# Nanobody mutations against a bacterial toxin: a mutant-by-mutant walkthrough

The target is the toxin component of a bacterial toxin-antitoxin system, and the binder is a nanobody, with both chains numbered sequentially as shown.

Target: MEIHWSDEKNDLLKQKFGFGFERIVIALSEGMLLDDRRHVNIERYAHQRQLVVEIEGYAFIVPYVETERGVFLKTFFPSRKAVRSREQEQTWQ

Starting nanobody, the first template: QVQLQESGGGLVQAGGSLRLSCAASGNTPSTNDMGWYRQAPGKEREFVAAITEGGLKFYADSVKGRFTISRDNAKNTVYLQMNSLKPEDTAVYYCASLKPYYWGQGTQVTVSS

This is the structural model for those sequences.
Amino acid sequence: MEIHWSDEKNDLLKQKFGFGFERIVIALSEGMLLDDRRHVNIERYAHQRQLVVEIEGYAFIVPYVETERGVFLKTFFPSRKAVRSREQEQTWQ
Amino acid sequence: QVQLQESGGGLVQAGGSLRLSCAASGNTPSTNDMGWYRQAPGKEREFVAAITEGGLKFYADSVKGRFTISRDNAKNTVYLQMNSLKPEDTAVYYCASLKPYYWGQGTQVTVSS
């Protein structure tokens, strides 16, 4: 399974968050997956799914689509809900 | 509530293979995100592999290429095929559900040199 993304989008995400899709891939290899779910608007986005990934105590939503060779990551953004169950009690401020 | 029951552990020589099974039962959907974790004596529990509801598979770098996670949704069972086993793979292996968050009892895998 190959994981791909737009290099232009990745540069924008690095500017905004201080990290890009590479950090998402690392978190997945570390077992920081929280969920893999359908898009809430399945009528309009039936082929899109969302990974939910924990990075440094925060949940990030990662919209993706399946491709013949794997997945294409479209973007990521923080969830308003912080992950609080493991060893950190942080919330989005 | 969800019940997870691991099986298939045992003693095997280095270079050998084992297949672990995790049967899920109770009031849970058959298509949860599921994972395998392991804990060796004196070490923290570490991630091994996950299979998502969408069918994506992820592996820790230390097992990539040797271990394969798979699922039989009709049986509510997740498998971990472990090939080319090494003594450092010796651990208690736990099956886990991510939503809701449950762990199984664990199954011992011992790899002799």

All structures and binding outcomes here are computer predictions; nothing has been measured in the lab.

## 1. Gly54 to Glu and Phe58 to Ala

Scoring the Gly54 to Glu, Phe58 to Ala double mutant suggested much poorer predicted binding to the target, so the template stayed. Both residues are in CDR2. In the template, Gly54 made a backbone hydrogen bond to the target's Asp36, and Phe58 packed against the target's Met1 and Leu28. The mutant could not be placed reliably, so its new contacts are unknown. A likely reason is that Glu brought negative charge towards Asp36 while Ala gave up most of the aromatic bulk, but the pair can't be separated.

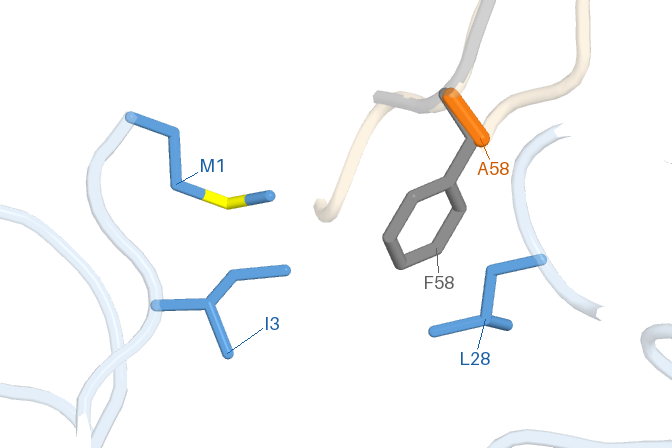
Close-up of Phe58 to Ala, laid onto the earlier design's pose, with the old side chain in gray, the new one in orange and the target's Met1, Ile3 and Leu28 in blue. Each close-up shows one of several predicted models, with close polar atoms joined by dashes; the discussion ignores those that don't recur across predictions.

## 2. Thr52 to Arg and Tyr59 to Phe

As a variant of the template, the Thr52 to Arg, Tyr59 to Phe mutant was predicted to be a far weaker binder of the target, and it was dropped. Thr52, in CDR2, had packed on the target's Leu33 and Asp36 and hydrogen-bonded to Asp36. Its neighbor Tyr59 made only slight contact with the target's Ser29. No trustworthy pose came back for the mutant. Arg could in principle attract Asp36, so its much greater size may have been the problem.

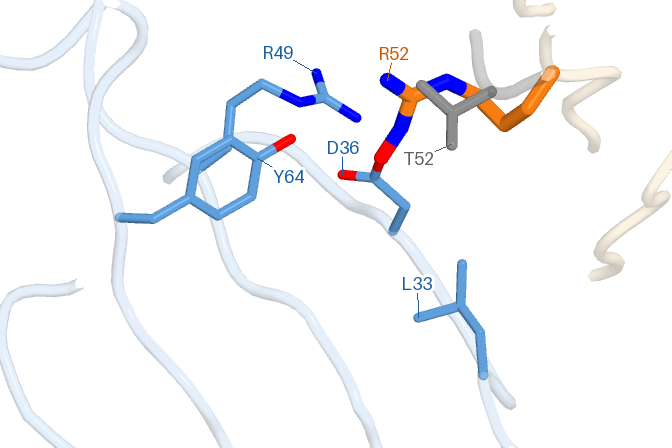
Close-up of Thr52 to Arg, with the target's Leu33, Asp36, Arg49 and Tyr64.

## 3. Leu98 to Ile

For the Leu98 to Ile mutant, the predicted binding affinity held steady, and the template was kept. Leu98 sits in CDR3, where it packed on the target's Leu33. Ile packed on Leu33 too and also reached Leu34, while the binder's Asp33 gained packing on Leu33. The swap probably mattered little because both side chains are nonpolar and of similar size.

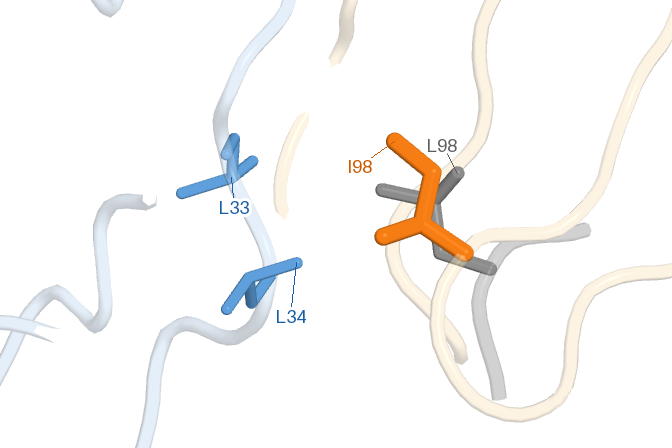
Close-up of Leu98 to Ile, with the target's Leu33 and Leu34.

## 4. Gly54 to Asp and Leu98 to Ser

The predicted affinity of the Gly54 to Asp, Leu98 to Ser mutant, set against the template, came out far behind, so nothing was carried forward. Gly54 had supplied the backbone hydrogen bond to the target's Asp36, and Leu98 the packing on Leu33. The mutant's pose was too uncertain to show what replaced them. Asp would put an acid near an acid, and Ser is small and polar where Leu had met a nonpolar residue. Either mutation, or both, could be responsible.

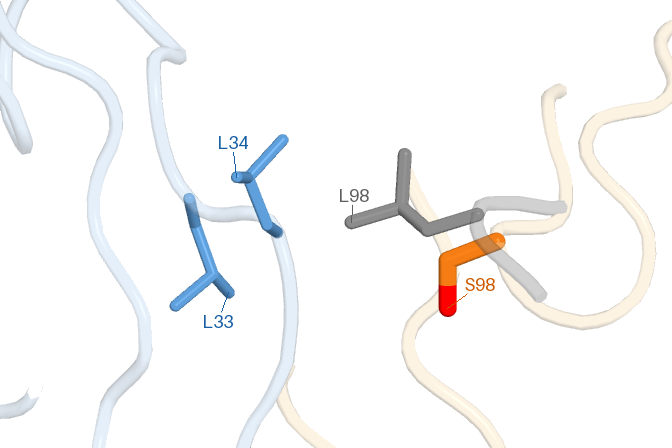
Close-up of Leu98 to Ser, laid onto the earlier design's pose, with the target's Leu33 and Leu34.

## 5. Thr52 to Lys and Tyr101 to Gln

Scoring the Thr52 to Lys, Tyr101 to Gln mutant suggested much poorer predicted binding, and the template remained in place. Thr52 had its packing on the target's Leu33 and Asp36 and its hydrogen bond to Asp36. Tyr101, in CDR3, only grazed the target's Arg86. Again the model gave no dependable interface. Lys, like Arg, is long and positively charged, so attraction to Asp36 was apparently not enough to offset its size, though the Tyr101 mutation clouds the comparison.

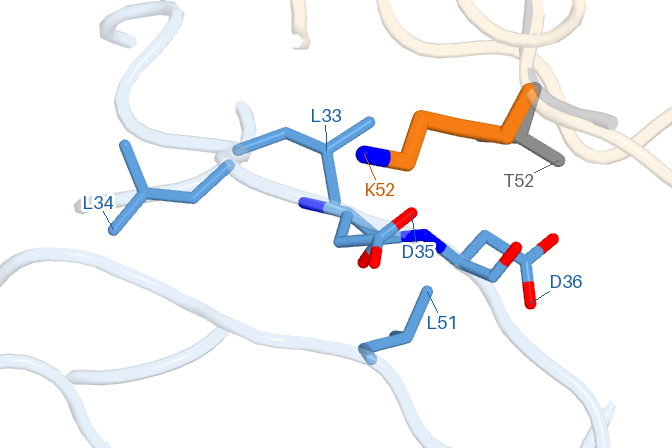
Close-up of Thr52 to Lys, laid onto the earlier design's pose, with the target's Leu33, Leu34, Asp35, Asp36 and Leu51.

## 6. Phe58 to Tyr

As a variant of the template, the Phe58 to Tyr mutant was predicted to be a far weaker binder, and it was set aside. This was a single mutation, so the predicted loss belongs to position 58 alone. Phe58 had packed on the target's Met1 and Leu28, both nonpolar. Tyr keeps the aromatic ring but adds a polar hydroxyl, which probably suits those neighbors badly. The mutant's pose was unreliable, so that remains an inference.

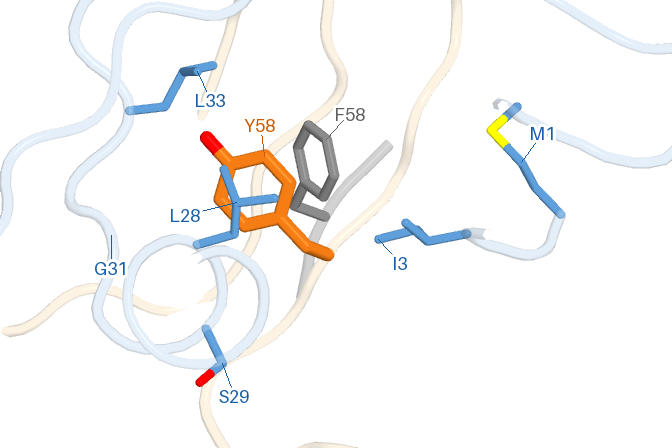
Close-up of Phe58 to Tyr, with the target's Met1, Ile3, Leu28, Ser29, Gly31 and Leu33.

## 7. Phe58 to Ser and Tyr59 to Ile

For the Phe58 to Ser, Tyr59 to Ile mutant, the predicted binding affinity declined sharply, leaving the template unchanged. Phe58 had been the residue packed on the target's Met1 and Leu28, whereas Tyr59 made only a marginal contact with Ser29. Ser is both small and polar, so it probably could not replace the Phe packing. With no well-defined pose, the contribution of Tyr59 to Ile stays open.

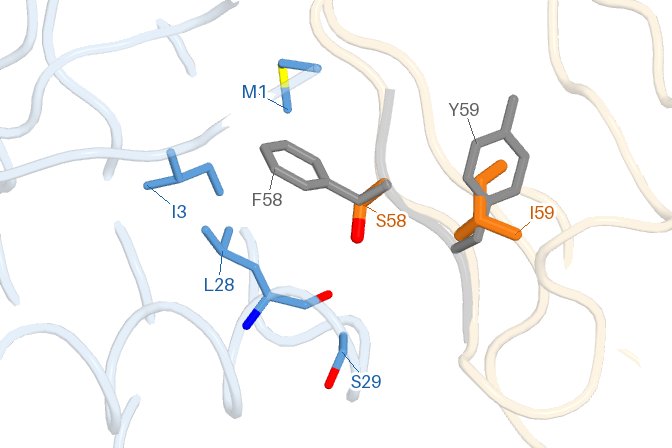
Close-up of Phe58 to Ser and Tyr59 to Ile, laid onto the earlier design's pose, with the target's Met1, Ile3, Leu28 and Ser29.

## 8. Leu56 to Tyr and Leu98 to Ile

The predicted affinity of the Leu56 to Tyr, Leu98 to Ile mutant came out far behind the template's, so the template stood. Leu56, in CDR2, had packed on the target's Met1, Leu51, Tyr64 and Val71. Leu98 to Ile had been near neutral alone in this same template, which points towards Leu56 to Tyr, or the combination. Tyr is larger and more polar than Leu and may not have fitted there. No credible mutant pose was available to check.

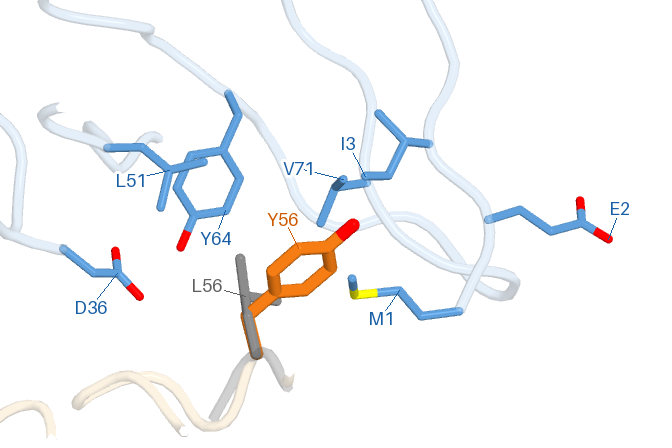
Close-up of Leu56 to Tyr, laid onto the earlier design's pose, with the target's Met1, Glu2, Ile3, Asp36, Leu51, Tyr64 and Val71.

## 9. Thr52 to Ser and Gly54 to Asp

Scoring the Thr52 to Ser, Gly54 to Asp mutant suggested much poorer predicted binding, and the template was retained. Thr52 had packed on the target's Leu33 and Asp36 and hydrogen-bonded to Asp36, the same residue that met Gly54's backbone. Ser keeps the hydroxyl but loses a methyl group, a modest change, while Asp adds negative charge near Asp36. The charge may have been the greater problem, but the pose was too uncertain to settle it.

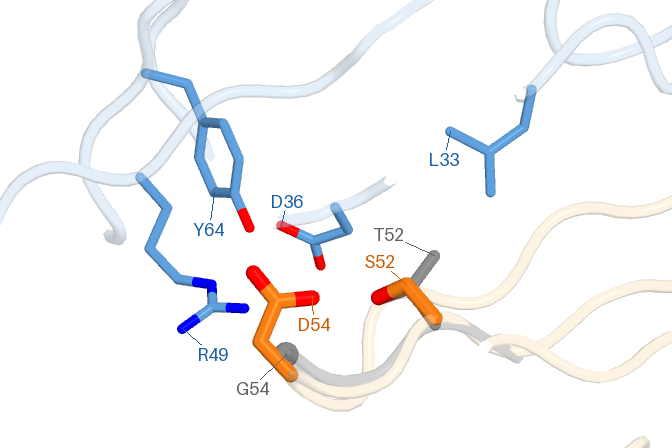
Close-up of Thr52 to Ser and Gly54 to Asp, laid onto the earlier design's pose, with the target's Leu33, Asp36, Arg49 and Tyr64.

## 10. Glu53 to Asp

As a variant of the template, the Glu53 to Asp mutant was predicted to be an equally effective binder, and the template was not replaced. Glu53, in CDR2, had made only light contact with the target's Asp36 and Arg49. Asp formed a salt bridge with Arg49, and Phe58 gained packing on Leu33. Against that, Leu56 lost its packing on Leu51, which may have offset the gains. The binder's Asp33 also no longer sat close to the like-charged Asp36.

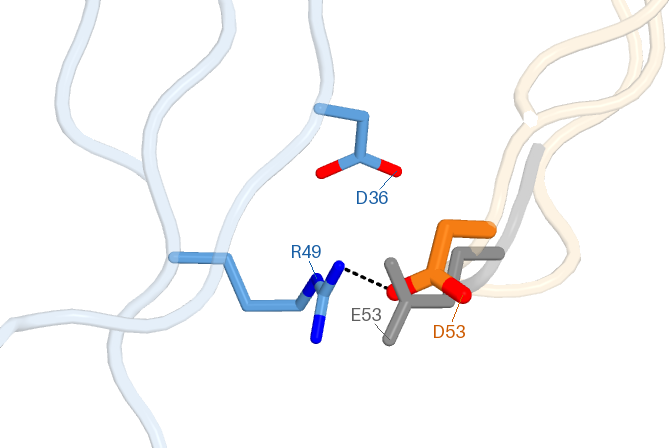
Close-up of Glu53 to Asp, with the target's Asp36 and Arg49.

## 11. Thr52 to Asn and Tyr59 to Thr

For the Thr52 to Asn, Tyr59 to Thr mutant, the predicted binding affinity fell a long way, so the template carried on. Thr52 had combined packing on the target's Leu33 and Asp36 with a hydrogen bond to Asp36; Tyr59 had merely brushed Ser29. Asn can hydrogen-bond, but it lacks Thr's methyl group and is more polar, which may have suited Leu33 less. The mutant interface was not resolved with confidence, and the two mutations can't be told apart.

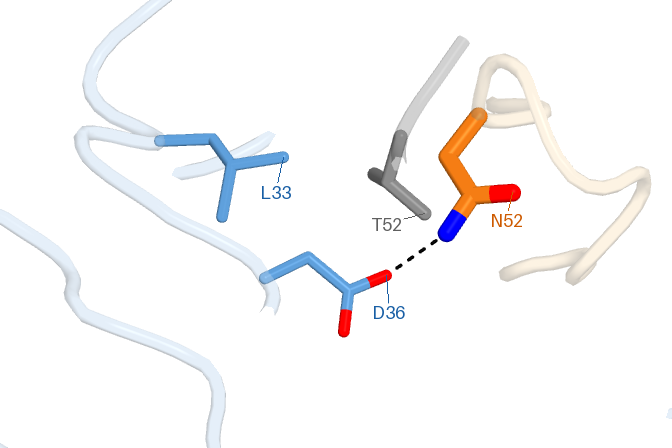
Close-up of Thr52 to Asn, with the target's Leu33 and Asp36.

## 12. Asp33 to His and Leu56 to Gln

The predicted affinity of the Asp33 to His, Leu56 to Gln mutant came out behind the template's, and the template was kept. Asp33, in CDR1, had sat close to two like-charged target residues, Asp35 and Asp36, packing on the first and hydrogen-bonding to the backbone of the second. His hydrogen-bonded to Asp35 and to Asp36's backbone, and packed on Asp36. Gln56 kept packing on Tyr64 and Val71 and gained a hydrogen bond to Glu66, but lost Met1 and Leu51. Thr52's packing on Leu33 and Gly54's backbone hydrogen bond also disappeared. Those losses probably outweighed the new polar contacts.

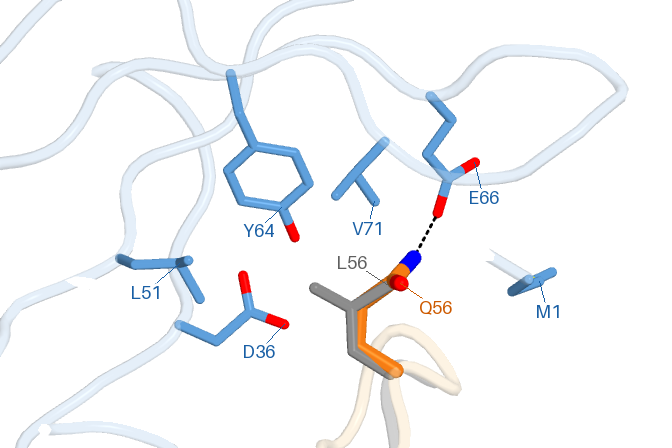
Close-up of Leu56 to Gln, with the target's Met1, Asp36, Leu51, Tyr64, Glu66 and Val71.

## 13. Glu53 to Phe and Tyr59 to Phe

Scoring the Glu53 to Phe, Tyr59 to Phe mutant suggested much poorer predicted binding, and the template stayed put. Glu53 had lightly touched the target's Asp36 and Arg49, and Tyr59 had little contact with Ser29. Phe at 53 would place a nonpolar ring beside two charged residues, a plausible mismatch. The modelled pose was not dependable, so the blame can't be assigned firmly.

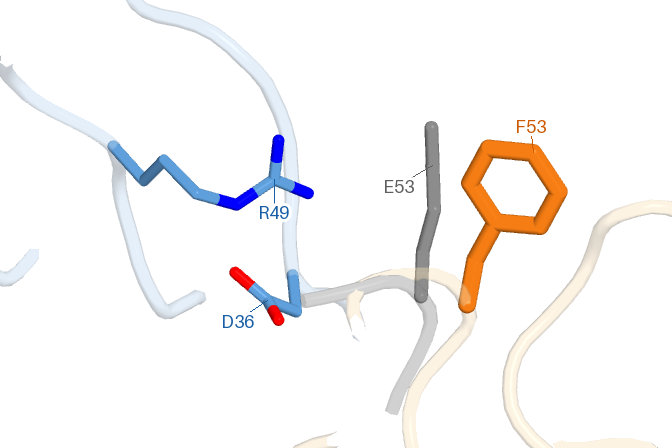
Close-up of Glu53 to Phe, with the target's Asp36 and Arg49.

## 14. Leu56 to Val and Phe58 to His

As a variant of the template, the Leu56 to Val, Phe58 to His mutant was predicted to be a far weaker binder, and it went no further. Leu56 had packed on the target's Met1, Leu51, Tyr64 and Val71, and Phe58 on Met1 and Leu28. Val is nonpolar but smaller than Leu; His is more polar than Phe. The latter is the likelier cause, given the single Phe58 to Tyr result, but this mutant had no reliable pose.

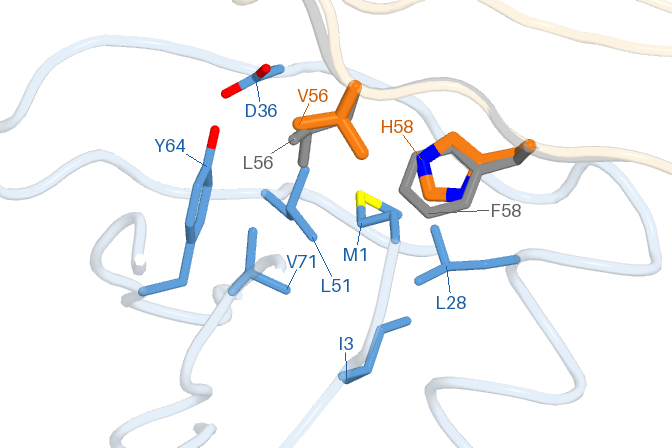
Close-up of Leu56 to Val and Phe58 to His, laid onto the earlier design's pose, with the target's Met1, Ile3, Leu28, Asp36, Leu51, Tyr64 and Val71.

## 15. Asp33 to Asn

For the Asp33 to Asn mutant, the predicted binding affinity improved greatly, and it became the new template. Asp33 had been a negative charge close to the target's Asp35 and Asp36. Asn is nearly the same size but neutral, and it hydrogen-bonded to Asp35. Relief of charge repulsion is the likely reason, even though the old packing on Asp35 and the hydrogen bond to Asp36's backbone were gone. Elsewhere, the binder's Arg45 gained packing on the target's Trp92.

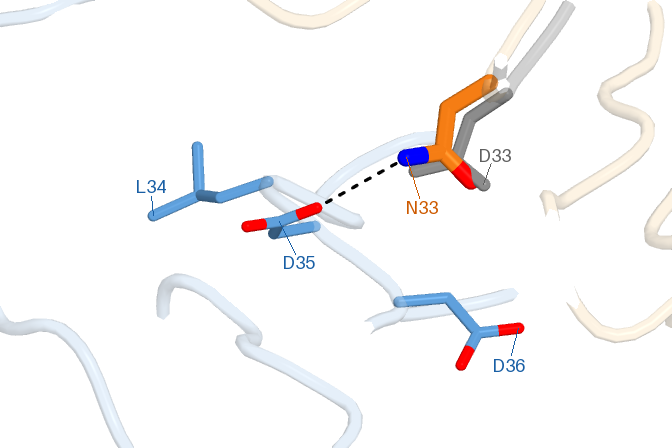
Close-up of Asp33 to Asn, with the target's Leu34, Asp35 and Asp36.

## 16. Leu98 to Ile and Lys99 to Arg

The predicted affinity of the Leu98 to Ile, Lys99 to Arg mutant came out ahead of the template's, and both mutations were carried forward. Ile98 kept the packing on the target's Leu33. Next to it in CDR3, Lys99 had only skimmed Leu34, whereas Arg99 packed on it. Arg's larger side chain may explain the gain. Leu98 to Ile had been neutral in the earlier template, which also hints at Arg99, but it was not tested alone.

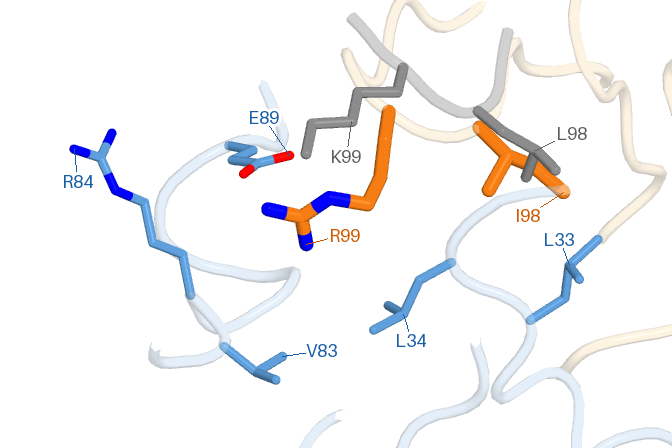
Close-up of Leu98 to Ile and Lys99 to Arg, with the target's Leu33, Leu34, Val83, Arg84 and Glu89.

## 17. Tyr59 to Phe and Ile98 to Arg

Scoring the Tyr59 to Phe, Ile98 to Arg mutant suggested poorer predicted binding, so the template with Ile98 was kept. Phe59 touched the target's Ser29 as faintly as Tyr59 had. Arg98 exchanged packing on Leu33 for a salt bridge with Glu89. Thr52 picked up packing on Leu33, and Arg99 a salt bridge with Asp35. Losing a nonpolar side chain against Leu33 may have cost more than the new charge pairs returned.

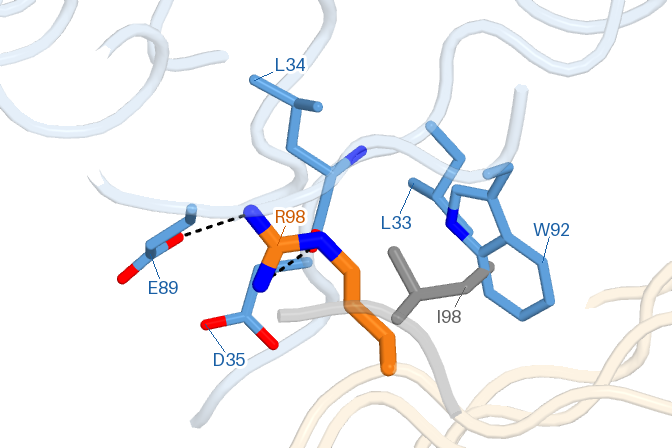
Close-up of Ile98 to Arg, with the target's Leu33, Leu34, Asp35, Glu89 and Trp92.

## 18. Asn32 to Lys and Gly54 to Ala

As a variant of the template, the Asn32 to Lys, Gly54 to Ala mutant was predicted to be a stronger binder, and it replaced the template. Asn32, in CDR1, had no steady target contact; Lys32 formed a salt bridge with the target's Asp35. Ala54 kept the backbone hydrogen bond to Asp36 and added packing on Arg49. Tyr102 gained packing on Thr91, while Leu56 lost Leu51. Opposite charges meeting at Asp35 probably helped, but the two mutations were not separated.

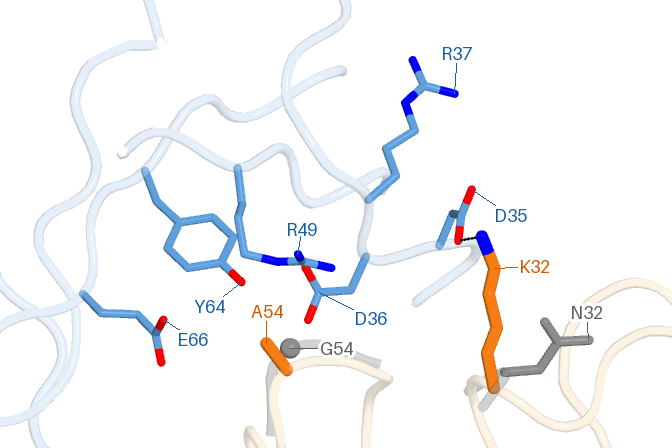
Close-up of Asn32 to Lys and Gly54 to Ala, with the target's Asp35, Asp36, Arg37, Arg49, Tyr64 and Glu66.

## The best design

The last mutant was the overall best, with predicted binding far better than the starting nanobody's. It carries Asn32 to Lys, Asp33 to Asn, Gly54 to Ala, Leu98 to Ile and Lys99 to Arg.

Final nanobody: QVQLQESGGGLVQAGGSLRLSCAASGNTPSTKNMGWYRQAPGKEREFVAAITEAGLKFYADSVKGRFTISRDNAKNTVYLQMNSLKPEDTAVYYCASIRPYYWGQGTQVTVSS

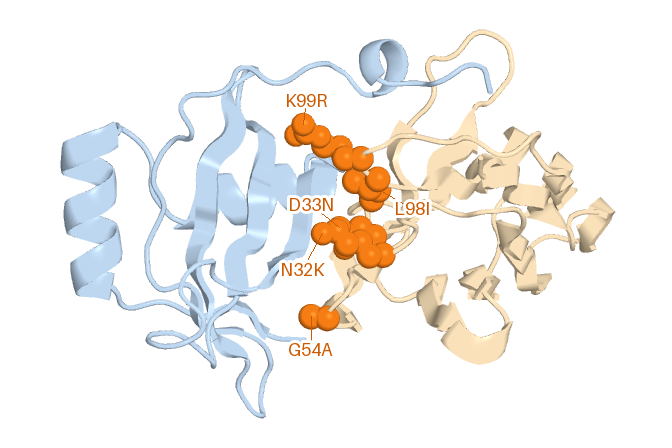
The whole final complex, with the target in pale blue, the binder in pale orange and the side chains that differ from the start as orange spheres.

## What this target wants from a binder

The predictions favor neutral or positive CDR1 side chains facing the target's Asp35 and Asp36. Asn33 has the clearest support, as a single mutation; Lys32 looks useful but arrived with Ala54.

In CDR2, they favor keeping Phe58 against Met1 and Leu28: every replacement tried fell far behind, including Tyr alone. Leu56 also looks best left as a medium-sized nonpolar residue, and Thr52 as it is, though their replacements were always tested in company. Position 54 should stay small, since Ala was accepted while both mutants with Asp and the one with Glu did badly. An acid at 53 suits Arg49, and Asp did as well as Glu there.

In CDR3, a nonpolar Leu or Ile at 98 suits Leu33, and Arg at 99 can pack on Leu34 and, in the final model, pair with Glu89. The things to avoid are extra negative charge near Asp35 and Asp36, and polar replacements where the binder meets Met1, Leu28 or Leu33.